# An antibody Fv against a Persicobacter Fic family protein

The starting design was an antibody Fv set against helices and loops of a Fic family protein from Persicobacter.

Target: MRKFTYLSKASLLEIQATSINRFGGLHGIKSPEHEGLIDSVLSHIQNDDYYPDLVSKSTFLYWSLIKNHCFQDGNKRVALASVISFWFGNGVDPDRISDFVRDQGANLTENIAGGKVEREELYQIIAKVLDEPSAMQ

Starting design: VH: EVQLVQSGAEVKKPGESLKISCKGSGYTFTVYLIGWVRQMPGKGLEWMGIINPGYSRTRYSPSFQGQVTISADKSISTAYLQWSSLKASDTAMYYCARFDQSDPNYDFWGQGTLVTVSS VL: DIQMTQSPSSLSASVGDRVTITCRASQSVYNYLNWYQQKPGKAPKLLIYAASSLQSGVPSRFSGSGSGTDFTLTISSLQPEDFATYYCQQSFSDIQTFGQGTKVEVK

Backbone model:
């Protein structure tokens, strides 16, 4: 049985606050409805029947945070930083995380938000970062 | 273009076995899950279960647990629904559908396989 | 299992009518609620996912609202091609469930 360490709402808020303090903008979550969307993502990611591995969980997290746009500002930065935090908490090789940030980073986030990268392509990119070839075949 | 193509209609007698298929094309088969849905004549949709083809990981509705077998052969991008001994009450339309776990929903559906079980 | 109860079971409407269909979950499904349209002899078609997100290619007269346990599908101005059966479905649980369906018939 594989165990995963999950992000909390508190950690997402801390990531957002750090981003706003560094880059400017408005703190916090847009509305109670958007707070509910955060709660739903953080609950559903734990469903191993839908998200049995780190690749599928990471894809769901990243996609959902980009598309749901739950924060006043910094949504793209929060999405990227959150998935990176999730990987660190689950023992992903720091060199692979560093390579991903250098090679993909904000450009991937922009392309997902703009519709240039679809869900299947995102899954394949994440699988490559995490070196998880069995789900790609 | 994404397609799910199901095997053709079946006319069977009670007690016979059956395996119907659902072939996916136009997408990476192992990135998505495949669900099976029953629709009895004149009735609504019933969720039967789901498979992750990449891991051969299945989940069944309690109503169908032990009644059918869901499987997949990822090398030919095909999911299966199988009965070891059909009953007249198994007469129904059976759909396969692709489950997008990134936005949890069934975005593409097969055309359906009509199974008729009669004496 | 999470039970999904649709209301009404059927309704009669005319072209141009505003149609509202409701779906109630026996426990919270957050926003993991989808709506499907099915015409006789055809496979279901996804209309709305995540409670309120419109699937690509679906006309903007379709909309979804709600969260938690109470959800609504609205057709703002019914068209001839909208006479069909509509199903809600929850995908929060590892055991998914459909509502009983709502048949929208010509008046």
């Amino acid at each position: 049985m594989r165990k995963f360490t999950y992000l909390s709402k508190a950690s997402l808020l801390e990531i957002q606050a750090t981003s706003i303090n560094r880059f400017g903008g408005l703190h916090g979550i847009k509305s109670p409805e958007h707070e509910g969307l955060i709660d739903s993502v953080l609950s559903h990611i734990q469903n191993d029947d839908y998200y049995p591995d780190l690749v599928s969980k990471s894809t769901f997290l990243y996609w959902s945070l980009i598309k749901n746009h739950c924060f006043q500002d910094g949504n793209k930065r929060v999405a990227l930083a959150s998935v990176i935090s999730f990987w660190f908490g689950n023992g992903v090789d720091p060199d692979r995380i560093s390579d991903f940030v250098r090679d993909q980073g904000a450009n991937l986030t922009e392309n997902i938000a703009g519709g240039k990268v679809e869900r299947e392509e995102l899954y394949q990119i994440i699988a490559k970062v995490l070196d998880e070839p069995s789900a790609m075949q | 273009e994404v397609q799910l193509v199901q095997s053709g209609a079946e006319v069977k007698k009670p007690g016979e076995s059956l395996k119907i298929s659902c072939k996916g094309s136009g997408y990476t088969f192992t990135v998505y899950l495949i669900g099976w849905v029953r629709q009895m004549p004149g009735k609504g949709l019933e969720w039967m279960g789901i498979i992750n083809p990449g891991y051969s990981r299945t989940r069944y509705s309690p109503s169908f647990q032990g009644q059918v077998t869901i499987s997949a052969d990822k090398s030919i991008s095909t999911a299966y629904l199988q009965w070891s001994s059909l009953k007249a009450s198994d007469t129904a339309m059976y759909y396969c559908a692709r489950f997008d776990q990134s936005d949890p929903n069934y975005d593409f559906w097969g055309q359906g396989t009509l199974v008729t079980v009669s004496s | 299992d999470i039970q999904m109860t649709q209301s009404p079971s059927s309704l009669s409407a005319s072209v141009g009518d505003r149609v509202t269909i409701t779906c109630r979950a026996s426990q919270s499904v957050y926003n993991y609620l989808n709506w499907y349209q099915q015409k006789p002899g055809k496979a279901p078609k996804l209309l709305i996912y995540a409670a309120s997100s419109l699937q690509s290619g679906v006309p903007s007269r379709f909309s979804g609202s709600g969260s938690g346990t109470d959800f609504t599908l609205t057709i703002s101005s019914l068209q001839p091609e909208d006479f069909a059966t509509y199903y809600c479905q929850q995908s929060f649980s590892d055991i998914q469930t459909f509502g009983q369906g709502t048949k929208v018939e010509v008046k």

Numbering runs sequentially along each chain. All structures and binding outcomes were computed, not measured.

Heavy-chain CDR-H3 lay against target Tyr50, Tyr51, Trp63 and Arg119. Heavy-chain CDR-H1 met target Glu120 and Tyr123, while CDR-H2 arginines paired with target Asp49. The light chain covered target Ser40 and His44. Each step was compared with the parent, the best design so far, and its swaps were discarded unless noted.

1. After leucine in place of heavy-chain Thr28, phenylalanine in place of light-chain Tyr30 and lysine in place of light-chain Tyr32, predicted affinity fell far below the parent's. No reliable complex emerged. Thr28 had hydrogen-bonded to target Glu120 and both tyrosines had rested against target Ser40, but blame could not be apportioned.

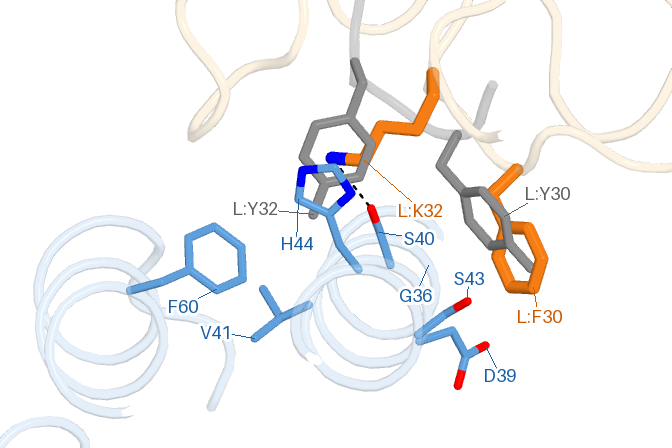
Light-chain Tyr32 to lysine and Tyr30 to phenylalanine near target Ser40 and His44, with old side chains gray, new ones orange and target residues blue. These views use one predicted model apiece and draw its polar contacts as dashes; the text counts only contacts that most of the models share.

2. The variant with leucine in place of heavy-chain Val31 and threonine in place of light-chain Ser91 was expected to bind about as well as the parent. Leucine kept valine's contacts with target Glu120 and Tyr123, and threonine kept the backbone bond to target His44. A new backbone bond to target Arg119 was perhaps offset by losses elsewhere.

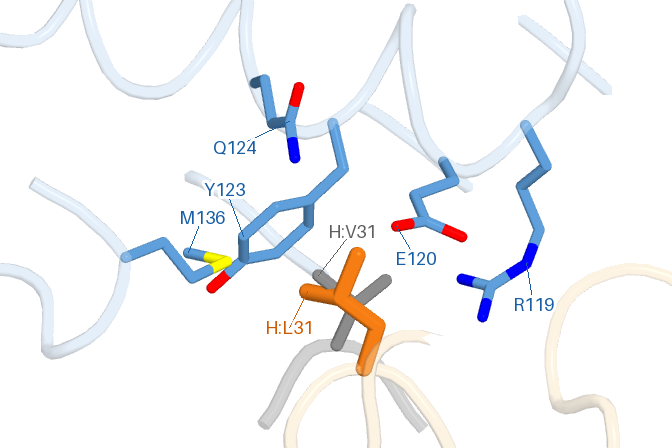
Heavy-chain Val31 to leucine, near target Glu120 and Tyr123.

3. Modelled with proline in place of heavy-chain Asp103 and glutamate in place of heavy-chain Pro104, the Fv seemed a far weaker binder. Its placement was uncertain. Proline could not reproduce aspartate's salt bridge to target Arg119 or hydrogen bond to target Trp63, and moving the proline may have reshaped the loop.

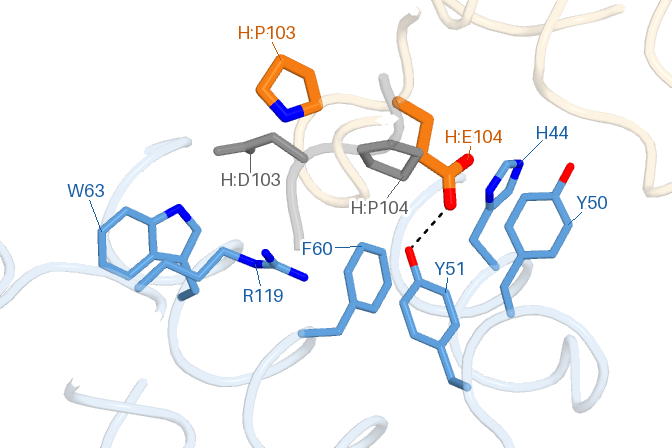
Heavy-chain Asp103 to proline and Pro104 to glutamate, near target His44, Trp63 and Arg119.

4. With glycine in place of heavy-chain Tyr55 and asparagine in place of light-chain Ser91, predicted binding was about unchanged. Tyrosine's contacts with target Pro52, Asp53 and Ala135 vanished, and asparagine only grazed target His44. New packing by heavy-chain Ile50 and Asn52 may have compensated.

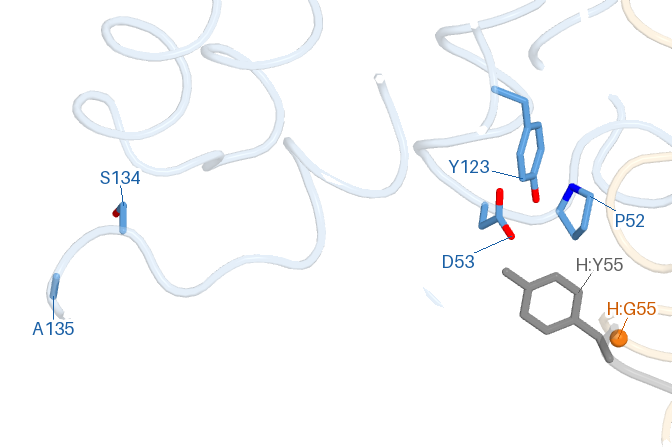
Heavy-chain Tyr55 to glycine, near target Pro52, Asp53 and Ala135.

5. Once valine stood in place of heavy-chain Asp103 and tryptophan in place of light-chain Tyr49, the modelled interaction was severely undermined. Neither newcomer held a steady target contact. The framework tyrosine had scarcely reached target Arg119, so losing aspartate's bonds to target Arg119 and Trp63 was the likelier cause, echoing step 3.

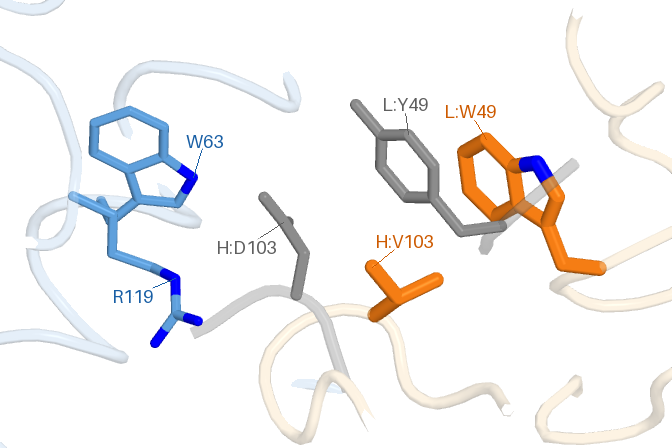
Heavy-chain Asp103 to valine and light-chain Tyr49 to tryptophan, near target Trp63 and Arg119.

6. After asparagine in place of heavy-chain Ser102 and serine in place of light-chain Asn31, computed affinity dropped. Ser102 had packed against target Trp63 and Arg119, whereas asparagine merely brushed them, perhaps being ill suited to these largely aromatic surroundings. The light-chain serine still bonded to target Ser40 but lost target Leu37.

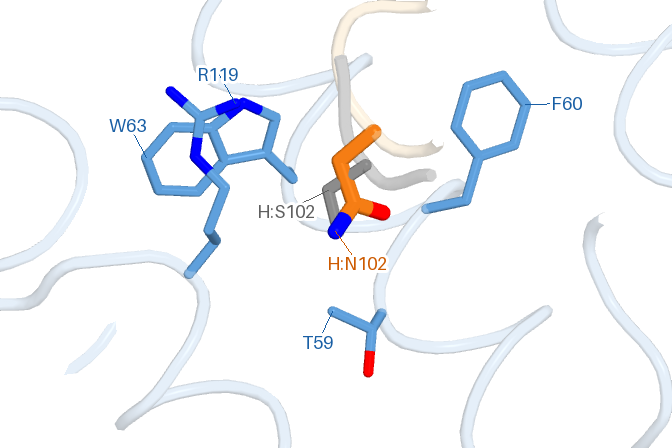
Heavy-chain Ser102 to asparagine, near target Phe60, Trp63 and Arg119.

7. The variant with tyrosine in place of light-chain Ser93 and phenylalanine in place of light-chain Asp94 was expected to bind less tightly. Tyrosine kept the backbone bond to target Tyr50, while phenylalanine removed a like-charge pairing with target Asp49 and packed against target Tyr50. These apparently favorable contacts did not explain the loss.

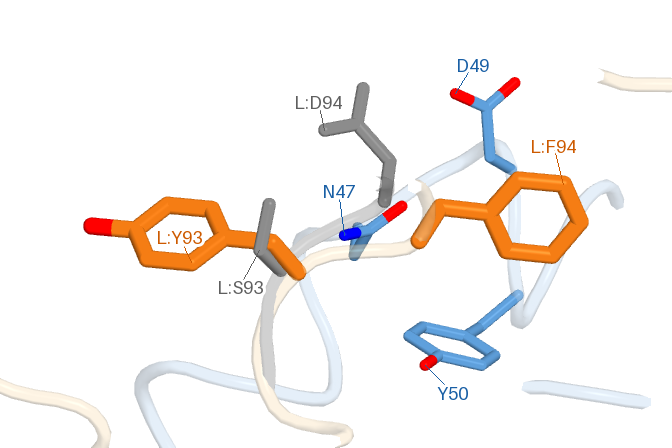
Light-chain Ser93 to tyrosine and Asp94 to phenylalanine, near target Asp49 and Tyr50.

8. Modelled with leucine in place of heavy-chain Ser102 and isoleucine in place of light-chain Val29, the Fv seemed a stronger binder. Leucine extended serine's contacts to target Thr59, Phe60 and Tyr123, plausibly filling a hydrophobic pocket. Light-chain position 29 had no steady target contact before or after, though an indirect contribution remained possible. This design became the parent.

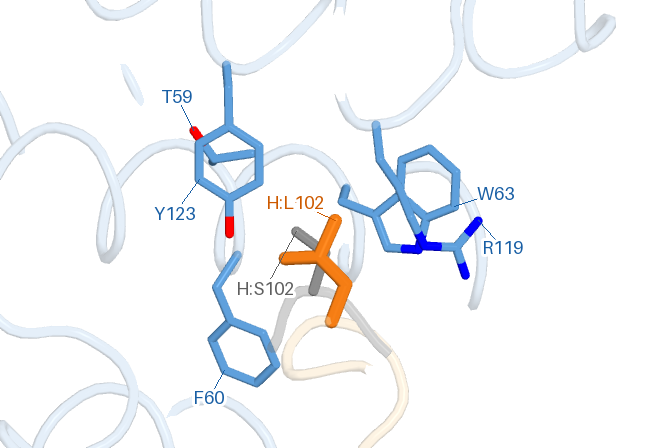
Heavy-chain Ser102 to leucine, among target Thr59, Phe60, Trp63 and Tyr123.

9. With glycine in place of heavy-chain Val31, asparagine in place of heavy-chain Leu102 and phenylalanine in place of light-chain Tyr30, predicted binding was far weaker. The complex could not be modelled confidently. Removing nonpolar side chains from both heavy-chain positions beside target Tyr123 probably hurt, although the light-chain swap had also featured in step 1.

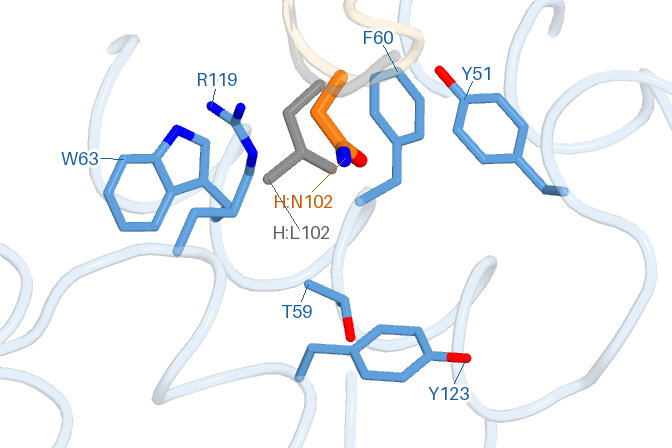
Heavy-chain Leu102 to asparagine, near target Phe60, Trp63 and Tyr123.

10. Once leucine stood in place of heavy-chain Val31 and proline in place of heavy-chain Gln101, the modelled interaction was strengthened. Leucine additionally reached target Met136. Proline gave up glutamine's hydrogen bond to target Tyr123 but kept the backbone bond to target Tyr51, and may have stiffened the loop. Leu31 had brought no net gain in step 2, hinting that proline or context mattered. Both swaps were carried forward.

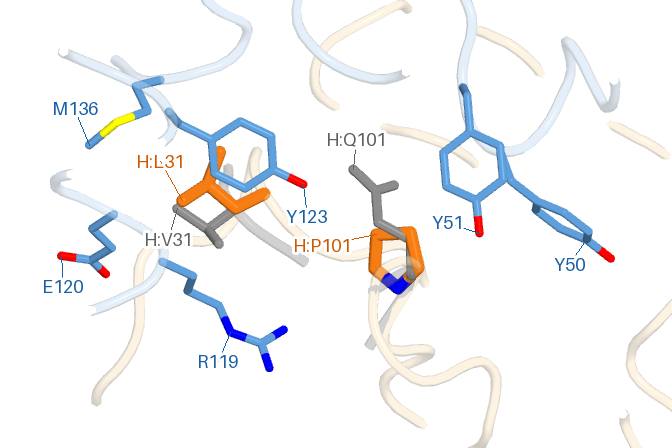
Heavy-chain Val31 to leucine and Gln101 to proline, near target Tyr51, Tyr123 and Met136.

11. After isoleucine in place of heavy-chain Leu31 and phenylalanine in place of heavy-chain Leu102, predicted affinity declined. Isoleucine no longer reached target Met136, and phenylalanine traded target Trp63 for Tyr123. Both remained hydrophobic, suggesting that shape mattered too.

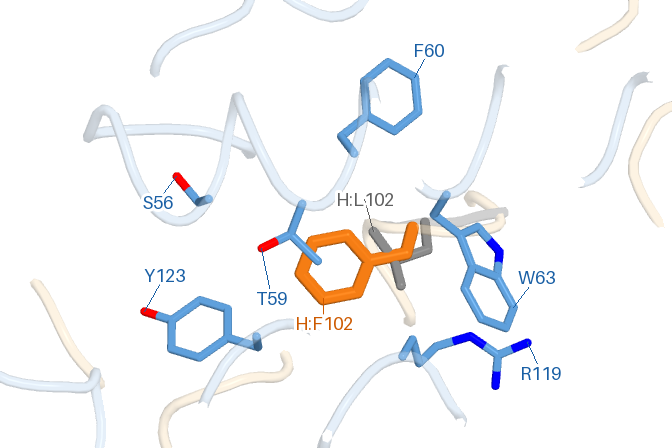
Heavy-chain Leu102 to phenylalanine, near target Phe60, Trp63 and Tyr123.

12. The variant with lysine in place of heavy-chain Gly54 and serine in place of heavy-chain Leu102 was expected to bind much less tightly. Lysine added a hydrogen bond to target Tyr123, but serine retained only target Arg119, abandoning target Thr59, Phe60 and Trp63. The emptied pocket probably outweighed the new bond.

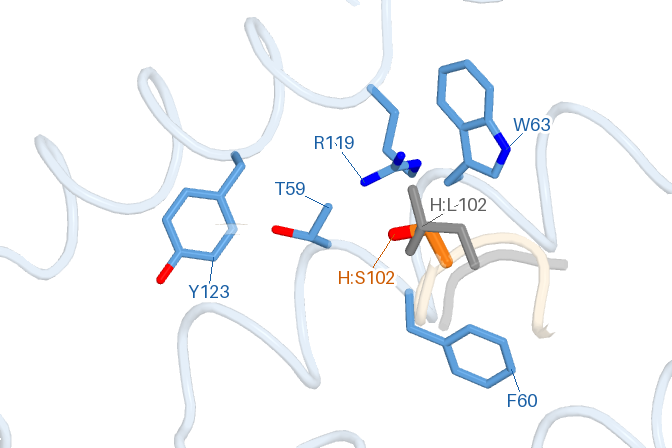
Heavy-chain Leu102 to serine, near target Phe60, Trp63 and Arg119.

13. Modelled with serine in place of heavy-chain Asp100, phenylalanine in place of heavy-chain Leu102 and asparagine in place of light-chain Tyr30, the Fv seemed a weaker binder. Serine forfeited a salt bridge to target Arg119, and phenylalanine missed target Phe60 and Trp63. Asparagine bonded to target Ser43 but left target Asp39. Any of these could have contributed.

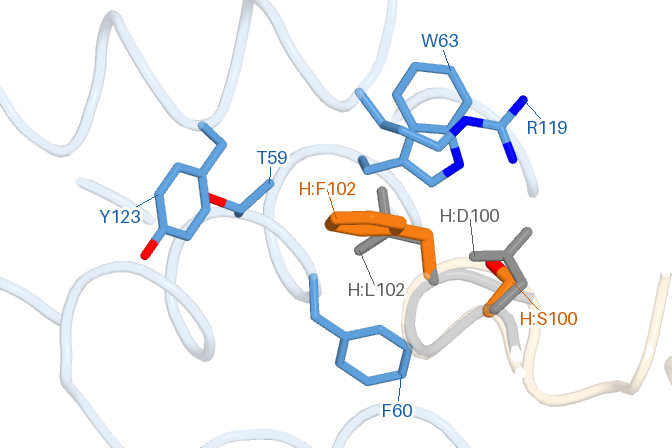
Heavy-chain Asp100 to serine and Leu102 to phenylalanine, near target Trp63 and Arg119.

14. With glutamine in place of heavy-chain Asn52, asparagine in place of light-chain Phe92 and proline in place of light-chain Ile95, predicted binding was stronger. Glutamine exchanged a hydrogen bond to the target Asp49 backbone for packing against target Pro52. Asparagine kept the backbone bond to target His44, while proline, without steady target contact, may have shaped CDR-L3. No swap could be credited alone, and all three entered the parent.

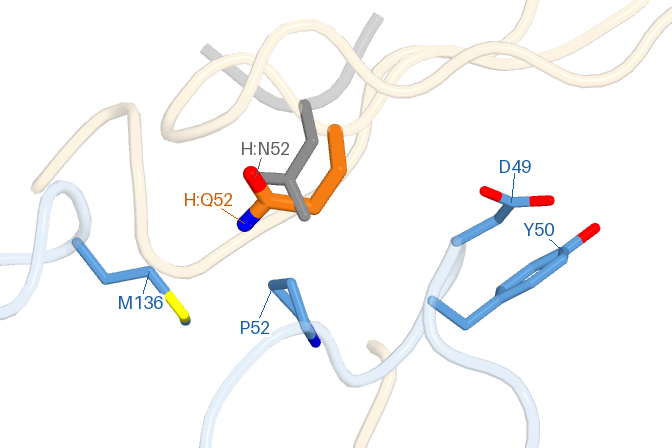
Heavy-chain Asn52 to glutamine, near target Asp49 and Pro52.

15. Once valine stood in place of heavy-chain Thr58 and also in place of light-chain Gln96, the modelled interaction was roughly preserved. Heavy-chain position 58 still only skimmed target Asp49. Glutamine's hydrogen bond to target Tyr50 disappeared, but heavy-chain Arg59 now packed against that ring, possibly compensating.

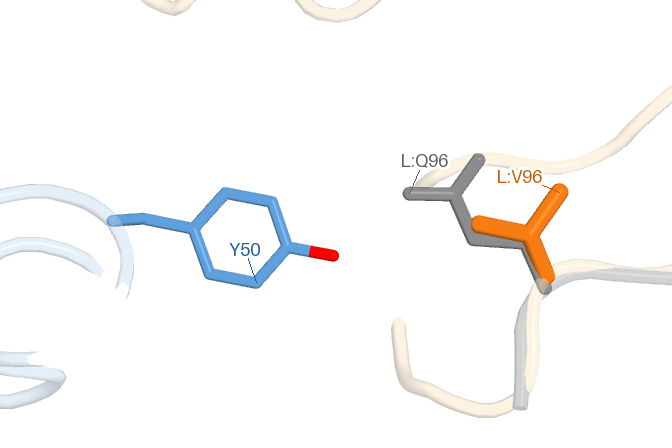
Light-chain Gln96 to valine, near target Tyr50.

16. After arginine in place of heavy-chain Gln52 and serine in place of light-chain Tyr32, predicted affinity stayed about level. Arginine kept the contact with target Pro52 and bonded to the target Tyr50 backbone. Serine lost tyrosine's packing and hydrogen bonds with target Ser40 and His44. Either the swaps offset each other or neither mattered much.

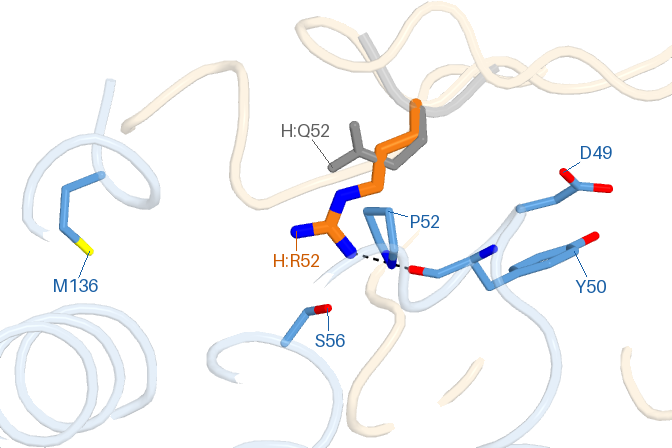
Heavy-chain Gln52 to arginine, near target Tyr50 and Pro52.

The best design came from step 14. It carried heavy-chain Leu31, Gln52, Pro101 and Leu102 with light-chain Ile29, Asn92 and Pro95. Its interface was confidently modelled, and its predicted binding far exceeded that of the starting design.

Final design: VH: EVQLVQSGAEVKKPGESLKISCKGSGYTFTLYLIGWVRQMPGKGLEWMGIIQPGYSRTRYSPSFQGQVTISADKSISTAYLQWSSLKASDTAMYYCARFDPLDPNYDFWGQGTLVTVSS VL: DIQMTQSPSSLSASVGDRVTITCRASQSIYNYLNWYQQKPGKAPKLLIYAASSLQSGVPSRFSGSGSGTDFTLTISSLQPEDFATYYCQQSNSDPQTFGQGTKVEVK

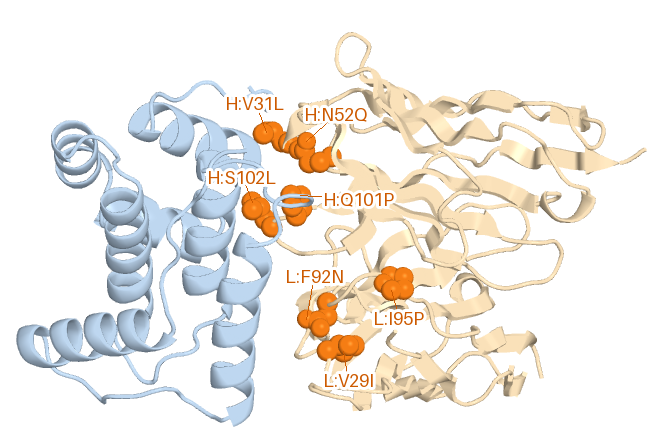
The whole final complex, with the target pale blue, the binder pale orange and changed side chains as orange spheres.

Although no swap was tested alone, the predictions favored a medium-sized aliphatic side chain, leucine, at heavy-chain 102, among target Thr59, Phe60, Trp63 and Tyr123. They favored aspartates at heavy-chain 100 and 103 facing target Arg119, with proline at 101 bonding through its backbone to target Tyr51. Leucine at heavy-chain 31 covered target Glu120, Tyr123 and Met136, and heavy-chain Arg57 and Arg59, never varied, paired with target Asp49.

Heavy-chain Tyr55 and light-chain Tyr32 and Gln96 could each be replaced in some combination without predicted loss. The predictions argued against small polar residues or phenylalanine at heavy-chain 102, against removing either aspartate facing target Arg119 and, less clearly, against replacing light-chain Tyr30 or putting aromatics at light-chain 93 and 94 together.